# Mutations in an antibody Fv against a NETI motif-containing protein

The starting design was an antibody Fv of 236 residues that could not be placed with confidence on its target, a NETI motif-containing protein from Bacillales. All structures and binding effects described here were inferred by computation, not observed in experiments.

Target sequence: MAQKKQPKKKKFKVEPGESLSDVLAAMRSEGYQPVRRFEQPVFKEENGEITVSHQEIMFEGKLINEDEPK

Starting design: VH: EVQLVQSGAEVKKPGESLKISCKGSGYTFTDYNIGWVRQMPGKGLEWMGDIDLKDSLETYSEKFKVQVTISADKSISTAYLQWSSLKASDTAMYYCAREPNSPDDPDLIFYDYWGQGTLVTVSS VL: DIVMTQTPLSLSVTPGQPASISCRSSQSYTESNYVYDPHWYLQKPGQSPQLLIYKVSNRASGVPDRFSGSGSGTDFTLKISRVEAEDVGVYYCSQDNVTSTTFGQGTKVEIK

Computed backbone of the complex, before any changes:
């Protein structure tokens, strides 16, 4: 089996309609714990104008127990 | 030499908009985050938020989340802090500071260099 | 959110004597599953803040060895073994969690 090195930090997007808890659980199943939350504006067009529709959430995960030096 | 140079002092009235800037030089701008910190006259430091310049993602303090917008223009190595409608209580010194953003070293979360500050005075 | 509580808020020190500043963090129960090690900053009069100590005990570049940091859990300490005139200013601890960065209230150090 080929060995694949995971990044020590990785970003995870919370898609529209996803629960926050499900995304956090998926992060942990990949071996990441959340360490920072980001917000990203999503834009929409109204009457030819661009406005902010809502904020999307992303998490940055830190790889746990991977090659940790003591 | 690493430098963060902020835009000059501002004198504004309540209700006006404002966008202040922080230009980084002497390093690879997108390898670091930029944070904004408020210091009200005679008071301590308050974190307002950060921008991850690699992916243009922001983190906001709950206190400032709906009051300010953090953004950047990577082509000119510049981060911004902006208000759509200033209040007299926004009178303060505003600092930008950079933070390491290494995928291989996730525990380096601190502001290693700070800008000179931008004084914003909001009065009627 | 984290609350960082510094003690004392003001400290008047005879030159050459030691000084000690304590920082205590609270816990957050919302979205916080991780809390980073704290840091110390110094803001000299009329200047921007500068990094002094990172990750509890590591001195930033150019910081003299009379500055040391220690602590674990929720209790952290900055010590200056021999205070000099250039050490005056306000000292801030800070700590990050998943959603925020928090500074302590600051400790003003003066020479008496």
């Amino acid at each position: 089996m080929a060995q694949k090195k995971q990044p020590k930090k990785k970003k995870f997007k919370v898609e529209p309609g996803e629960s926050l808890s499900d995304v956090l659980a998926a992060m942990r199943s990949e071996g990441y714990q959340p360490v920072r939350r980001f917000e990203q504006p999503v834009f929409k067009e109204e009457n030819g104008e661009i406005t902010v529709s809502h904020q999307e959430i992303m998490f940055e995960g830190k790889l746990i127990n991977e090659d940790e030096p003591k | 030499e690493v430098q963060l140079v902020q835009s000059g002092a501002e004198v504004k009235k309540p209700g006006e908009s404002l966008k202040i800037s922080c230009k980084g030089s002497g390093y690879t701008f997108t390898d670091y985050n930029i944070g904004w910190v408020r210091q009200m006259p005679g008071k301590g430091l308050e974190w307002m938020g950060d921008i991850d310049l690699k992916d243009s993602l922001e983190t906001y303090s709950e206190k400032f989340k709906v009051q300010v917008t953090i953004s950047a223009d990577k082509s000119i190595s510049t981060a911004y802090l902006q208000w759509s409608s200033l209040k007299a209580s926004d009178t303060a010194m505003y600092y930008c500071a950079r933070e390491p953003n290494s995928p291989d070293d996730p525990d380096l979360i601190f502001y290693d260099y700070w800008g000179q500050g931008t004084l914003v005075t909001v009065s009627s | 959110d984290i609350v960082m509580t510094q003690t004392p808020l003001s400290l008047s020190v005879t030159p050459g004597q030691p000084a000690s500043i304590s920082c205590r963090s609270s816990q957050s129960y919302t979205e916080s599953n991780y809390v980073y090690d704290p840091h110390w900053y110094l803001q000299k009069p009329g200047q921007s803040p500068q990094l002094l100590i990172y990750k509890v005990s590591n001195r930033a570049s150019g910081v003299p060895d009379r500055f040391s940091g220690s602590g674990s859990g929720t209790d952290f300490t900055l010590k200056i073994s021999r205070v000099e005139a250039e050490d005056v200013g306000v000292y801030y601890c800070s700590q990050d969690n998943v959603t925020s960065t928090t500074f302590g209230q600051g400790t003003k150090v003066e020479i008496k």

Residues are numbered sequentially along each chain, not by an antibody convention. Each candidate was made from, and compared with, the incumbent, meaning the best design up to that point.

## Heavy-chain D55Y

Heavy-chain D55Y was predicted to impair binding and was dropped. It replaced a small acid in CDR-H2 with a bulky aromatic residue. Neither version had a reliable pose, so no specific contact could explain the result.

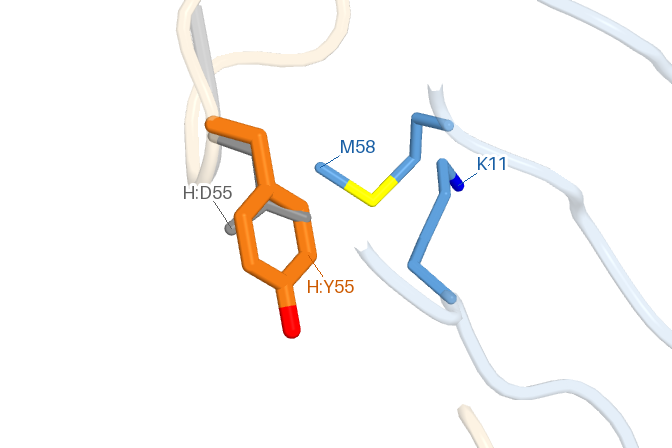
Heavy-chain D55Y near target K11 and M58, with the old binder overlaid on the new pose, the old side chain gray, the new one orange and target residues blue. Throughout, dashed lines are the polar contacts of just the one model drawn; the text counts only contacts that most of the models share.

## Heavy-chain L57I and P106Y

The calculation disfavored heavy-chain L57I combined with P106Y. One moved a side-chain branch point in CDR-H2, and the other exchanged a rigid CDR-H3 proline for tyrosine. The pose remained uncertain and the two effects could not be separated. The starting design stayed the incumbent.

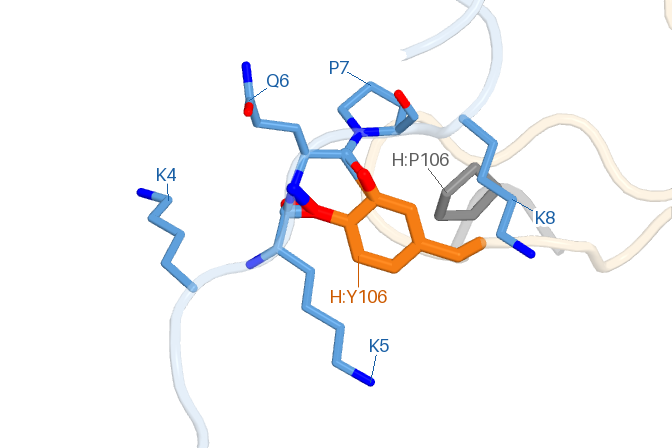
Heavy-chain P106Y beside target K4, K5, Q6, P7 and K8, with the old binder overlaid on the new pose.

## Heavy-chain D55Q

Heavy-chain D55Q was expected to hurt and was set aside. Again there was no trustworthy pose to inspect. Glutamine and tyrosine differ greatly in shape but both lack aspartate's charge, which suggested that the charge was useful here.

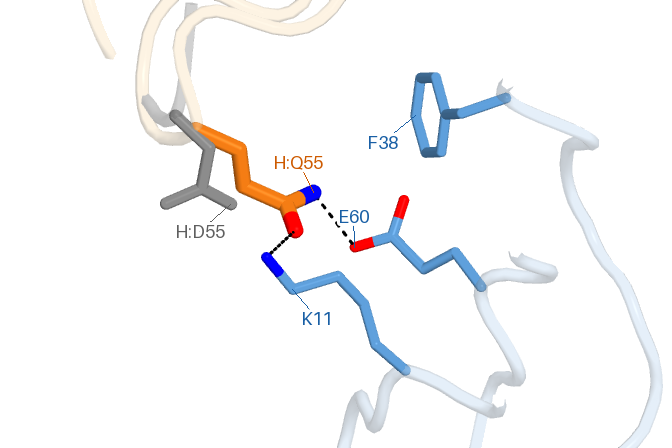
Heavy-chain D55Q near target K11, F38 and E60, with the old binder overlaid on the new pose.

## Heavy-chain E58L

Heavy-chain E58L was predicted to improve binding greatly, and this candidate became the incumbent. A defined pose emerged, in which the backbone of this CDR-H2 leucine hydrogen-bonded to the backbone of E39 on a target strand.

A backbone bond does not require leucine, so the side chain probably acted indirectly. The original glutamate may have been repelled by target E39, whereas an uncharged residue suited to an extended backbone could let the two chains pair.

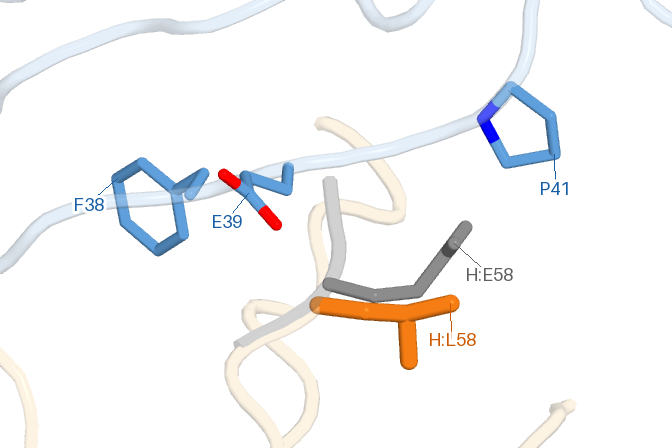
Heavy-chain E58L with target F38, E39 and P41.

## Light-chain V98I

Light-chain V98I was predicted to be neutral, so valine stayed. In CDR-L3, valine rested against target P34, V35, R36, R37 and F59 and shared a backbone hydrogen bond with R37. Isoleucine preserved all of this except the F59 contact. The site apparently accepted either beta-branched residue, with no reward for the extra carbon.

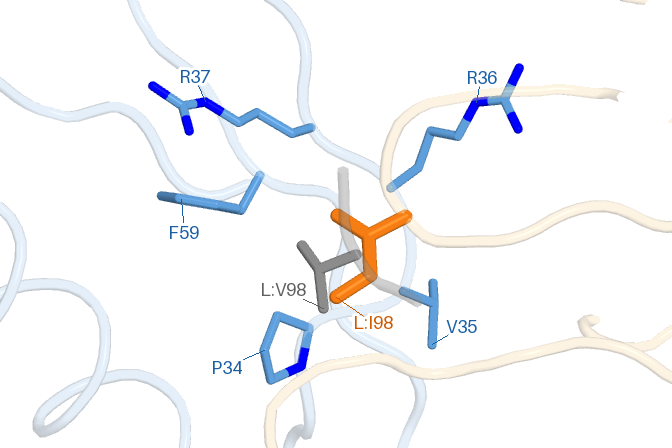
Light-chain V98I among target P34, V35, R36, R37 and F59.

## Heavy-chain D50N

The calculation was indifferent to heavy-chain D50N, which was not kept. The CDR-H2 aspartate had formed a salt bridge with target R36, while asparagine made no lasting contact. Light-chain S100 and T101 also lost hydrogen bonds to R36, although light-chain Y36 gained one to the backbone of target V35. The bridge may have been dispensable because light-chain D96 also paired with that arginine.

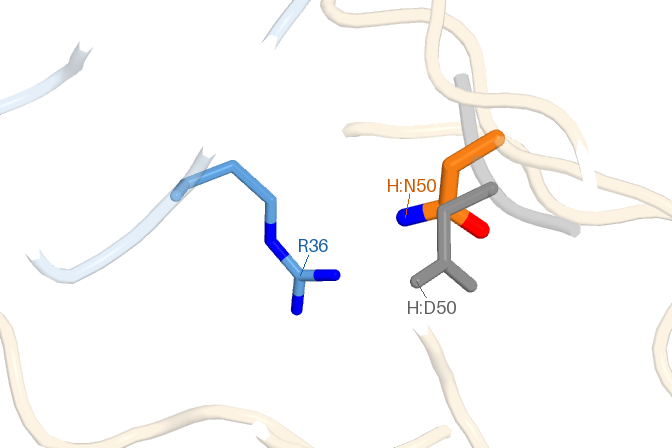
Heavy-chain D50N beside target R36.

## Light-chain Y36N

Light-chain Y36N was expected neither to help nor to hurt, and the incumbent stood. The CDR-L1 tyrosine had lain against target Q33 and V35, hydrogen-bonding to Q33 and the P34 backbone. The shorter asparagine only grazed V35.

Meanwhile, target R36 gained a salt bridge with heavy-chain E99 but lost those with heavy-chain D50 and light-chain D96, along with a hydrogen bond from the light-chain S100 backbone. The contacts did not explain why these losses cost so little.

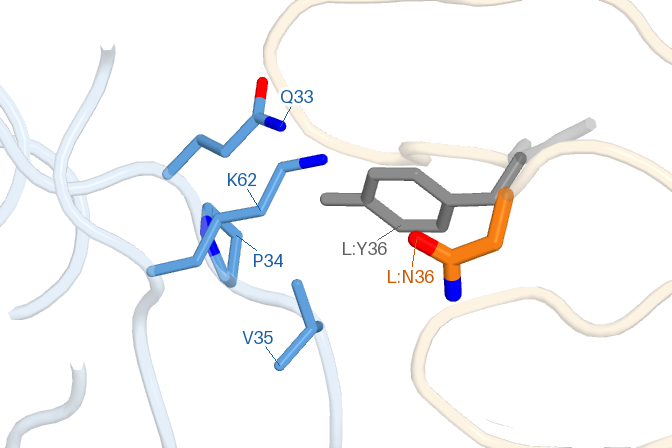
Light-chain Y36N with target Q33, P34, V35 and K62.

## Light-chain D96Q

Light-chain D96Q was computed to be favorable and was carried forward. The CDR-L3 aspartate's salt bridge with target R36 gave way to faint glutamine contacts with V35 and R36. Heavy-chain E99 took up a bridge to the arginine, while light-chain S100 and T101 lost their hydrogen bonds to it.

One reading is that too many acids had crowded around a single positive charge, and removing this one eased repulsion or the cost of shedding water. The heavy-chain E99 bridge was no guarantee of a gain, since it had also appeared with light-chain Y36N.

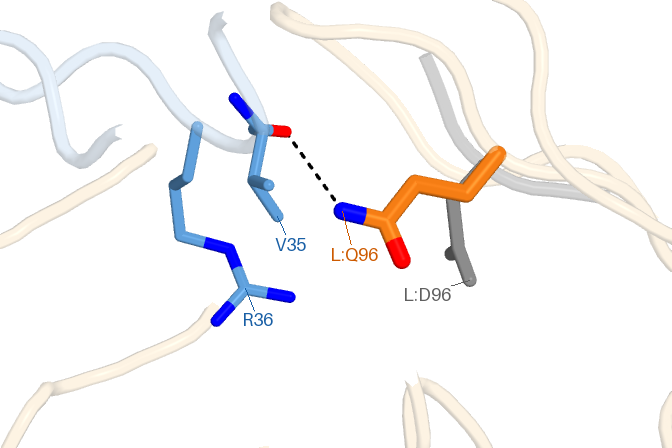
Light-chain D96Q next to target V35 and R36.

## Heavy-chain S102D

Heavy-chain S102D left predicted binding essentially unchanged and was not adopted. Serine and aspartate alike only brushed target K9 from CDR-H3. Placing an acid near a lysine was not enough to form a salt bridge.

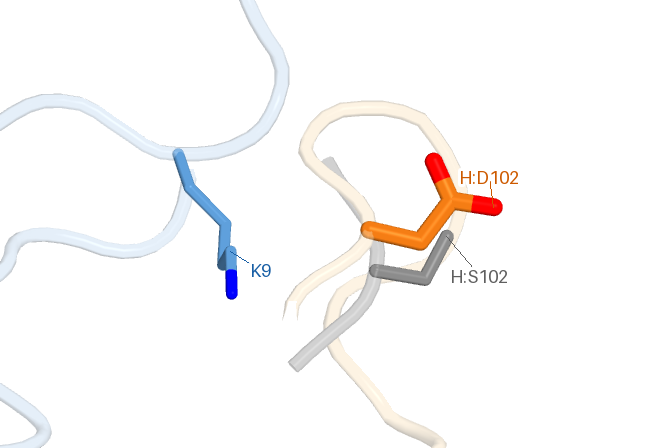
Heavy-chain S102D near target K9.

## Heavy-chain N33F

Heavy-chain N33F was computed to be neutral, leaving the incumbent in place. The CDR-H1 asparagine had scarcely reached target R36, whereas phenylalanine settled against both R36 and F38. An aromatic ring suits the flat faces of those side chains, but the added contact brought no clear advantage.

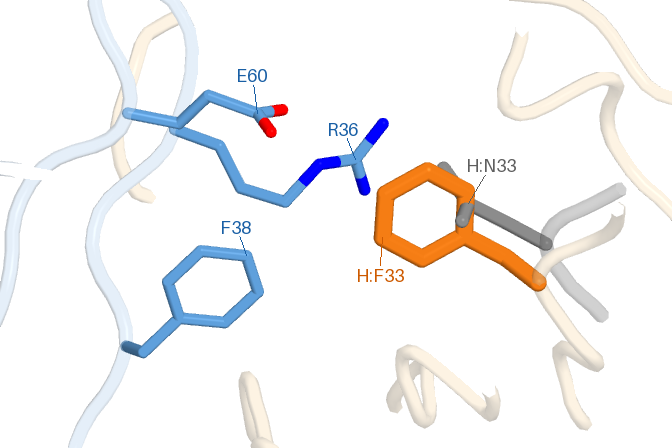
Heavy-chain N33F with target R36, F38 and E60.

## Heavy-chain N33F and D52E

Together, heavy-chain N33F and D52E were predicted to be beneficial, and both entered the incumbent. Phenylalanine again met target R36 and F38. In CDR-H2, glutamate kept the aspartate's salt bridge with target K11 and its contact with F38, but no longer sat close to the like charge of target E60. Heavy-chain D55 lost its packing against K11.

The longer acid plausibly reached the lysine with less repulsion. Because N33F alone had been neutral, the gain pointed to D52E or to cooperation between the two; D52E was never tested alone.

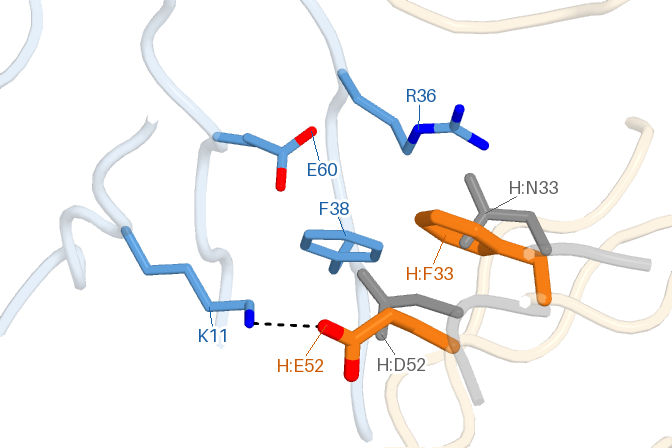
Heavy-chain D52E and N33F among target K11, R36, F38 and E60.

## Heavy-chain L57V and P106L

Heavy-chain L57V with P106L was strongly disfavored by the calculation and was discarded. Heavy-chain L57 had nestled among target K11, F38, Q40 and M58, while heavy-chain P106 had leaned on target K8, K9 and K62. After mutation, the binder could no longer be placed reliably. Valine may have been too short to fill its site, losing proline may have loosened CDR-H3, or both.

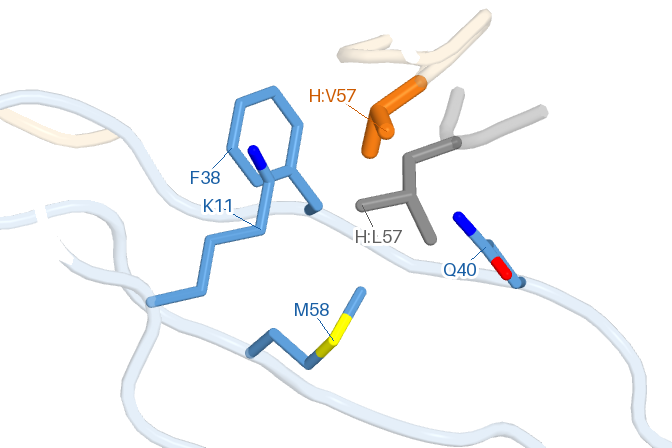
Heavy-chain L57V with target K11, F38, Q40 and M58.

## Light-chain Y29N and Y34E

Light-chain Y29N and Y34E were jointly predicted to be neutral, and neither was retained. In CDR-L1, Y29 had hydrogen-bonded to target Q33 and touched K70; asparagine held neither contact. Light-chain Y34 had covered target Q33, V35 and K62, with a hydrogen bond to K62, whereas glutamate merely skimmed R28 and P34.

Target P34 gained a backbone hydrogen bond from light-chain Y36 and packing from light-chain V98, perhaps in compensation, while heavy-chain D104 lost its backbone bond to target K8.

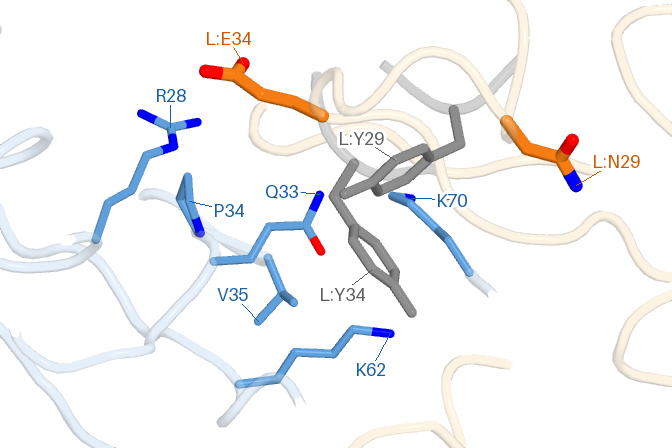
Light-chain Y34E and Y29N with target R28, Q33, P34, V35, K62 and K70.

## Heavy-chain L57T

Heavy-chain L57T was predicted to be highly deleterious, so leucine remained. Its snug fit against target K11, F38, Q40 and M58 gave way to an uncertain pose. Threonine is shorter and more polar, a poor match for phenylalanine and methionine. All replacements tried here were also beta-branched, suggesting that leucine's shape mattered, although only threonine was tested in isolation.

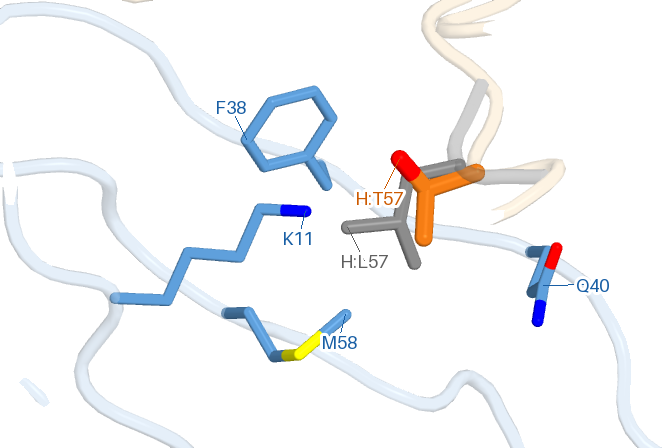
Heavy-chain L57T among target K11, F38, Q40 and M58.

## Heavy-chain L58F

The calculation neither favored nor disfavored heavy-chain L58F, and the incumbent was unchanged. Phenylalanine preserved the backbone bond with target E39 and added contact with P41. The heavy-chain D55 backbone gained a hydrogen bond to target Q40, while that of heavy-chain D104 lost one to target K8. This tolerance fitted the idea that backbone pairing mattered more here than side-chain size.

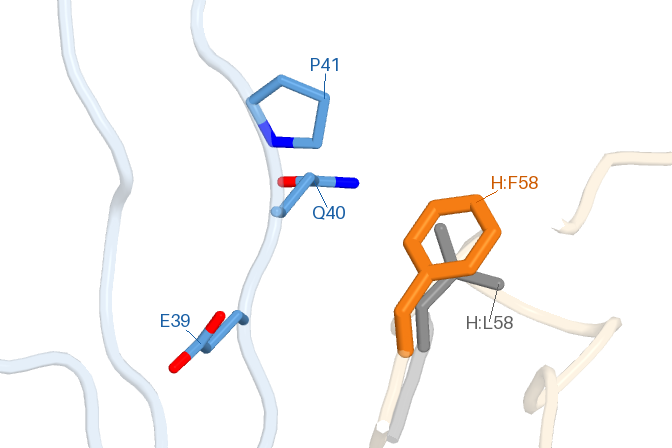
Heavy-chain L58F beside target E39, Q40 and P41.

## Heavy-chain S56N and light-chain Y34D

Heavy-chain S56N with light-chain Y34D was expected to make little difference and was not carried forward. The CDR-H2 serine had hardly met target Q40, whereas asparagine engaged it through a backbone hydrogen bond. The light-chain aspartate gave up the tyrosine's contacts and formed no bridge with target K62.

Light-chain V98 gained contact with target P34, but heavy-chain D104 and P106 released target K8, and light-chain Y29 lost its bond to target Q33. The changes may have offset one another, or each may have been minor.

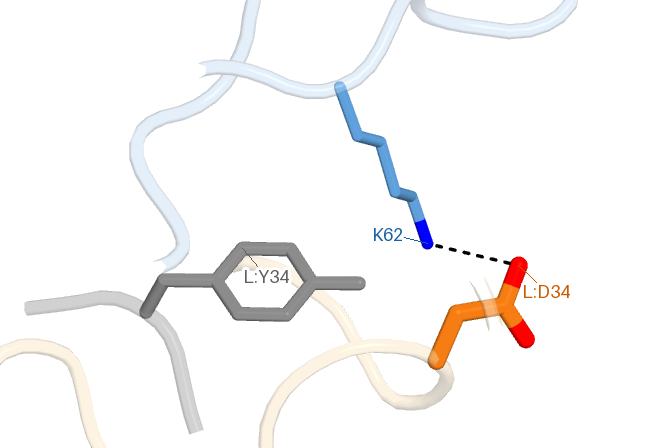
Light-chain Y34D and target K62, with the old binder overlaid on the new pose.

## The resulting design

The best variant in the series carried heavy-chain N33F, D52E and E58L with light-chain D96Q. It was very strongly favored over the start by the calculation, though its modelled interface was only moderately confident.

Final design: VH: EVQLVQSGAEVKKPGESLKISCKGSGYTFTDYFIGWVRQMPGKGLEWMGDIELKDSLLTYSEKFKVQVTISADKSISTAYLQWSSLKASDTAMYYCAREPNSPDDPDLIFYDYWGQGTLVTVSS VL: DIVMTQTPLSLSVTPGQPASISCRSSQSYTESNYVYDPHWYLQKPGQSPQLLIYKVSNRASGVPDRFSGSGSGTDFTLKISRVEAEDVGVYYCSQQNVTSTTFGQGTKVEIK

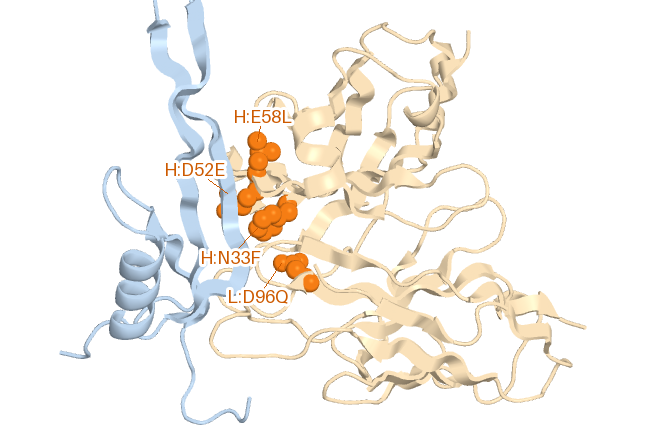
The final complex, with the target pale blue, the binder pale orange and side chains differing from the start as orange spheres.

## What this target wants from a binder

The predictions favored a CDR-H2 laid along the target strand containing R37 to Q40. Heavy-chain 57 preferred leucine against target F38 and M58. Heavy-chain 58 accepted leucine or phenylalanine while pairing with the target E39 backbone. Heavy-chain T59 and light-chain V98 held the backbone of target R37, with isoleucine equally acceptable at the light-chain site.

Around that strand, the predictions favored carefully placed acids. Heavy-chain E52 and D55 paired with target K11, heavy-chain D50 and E99 with target R36, and heavy-chain D107 with target K62, though D50 appeared replaceable and E99 and D107 were never varied. Glutamate at heavy-chain 52 was favored alongside phenylalanine at 33, and neutral glutamine was preferred at light-chain 96. The CDR-L1 tyrosines made contacts but tolerated replacement.

The modelled results argued against a small polar residue, and possibly any beta-branched one, at heavy-chain 57, and against removing the charge at heavy-chain 55. They also argued against glutamate at heavy-chain 58 and aspartate at light-chain 96: even on this lysine- and arginine-rich surface, an acid appeared to help only where its neighbors suited it.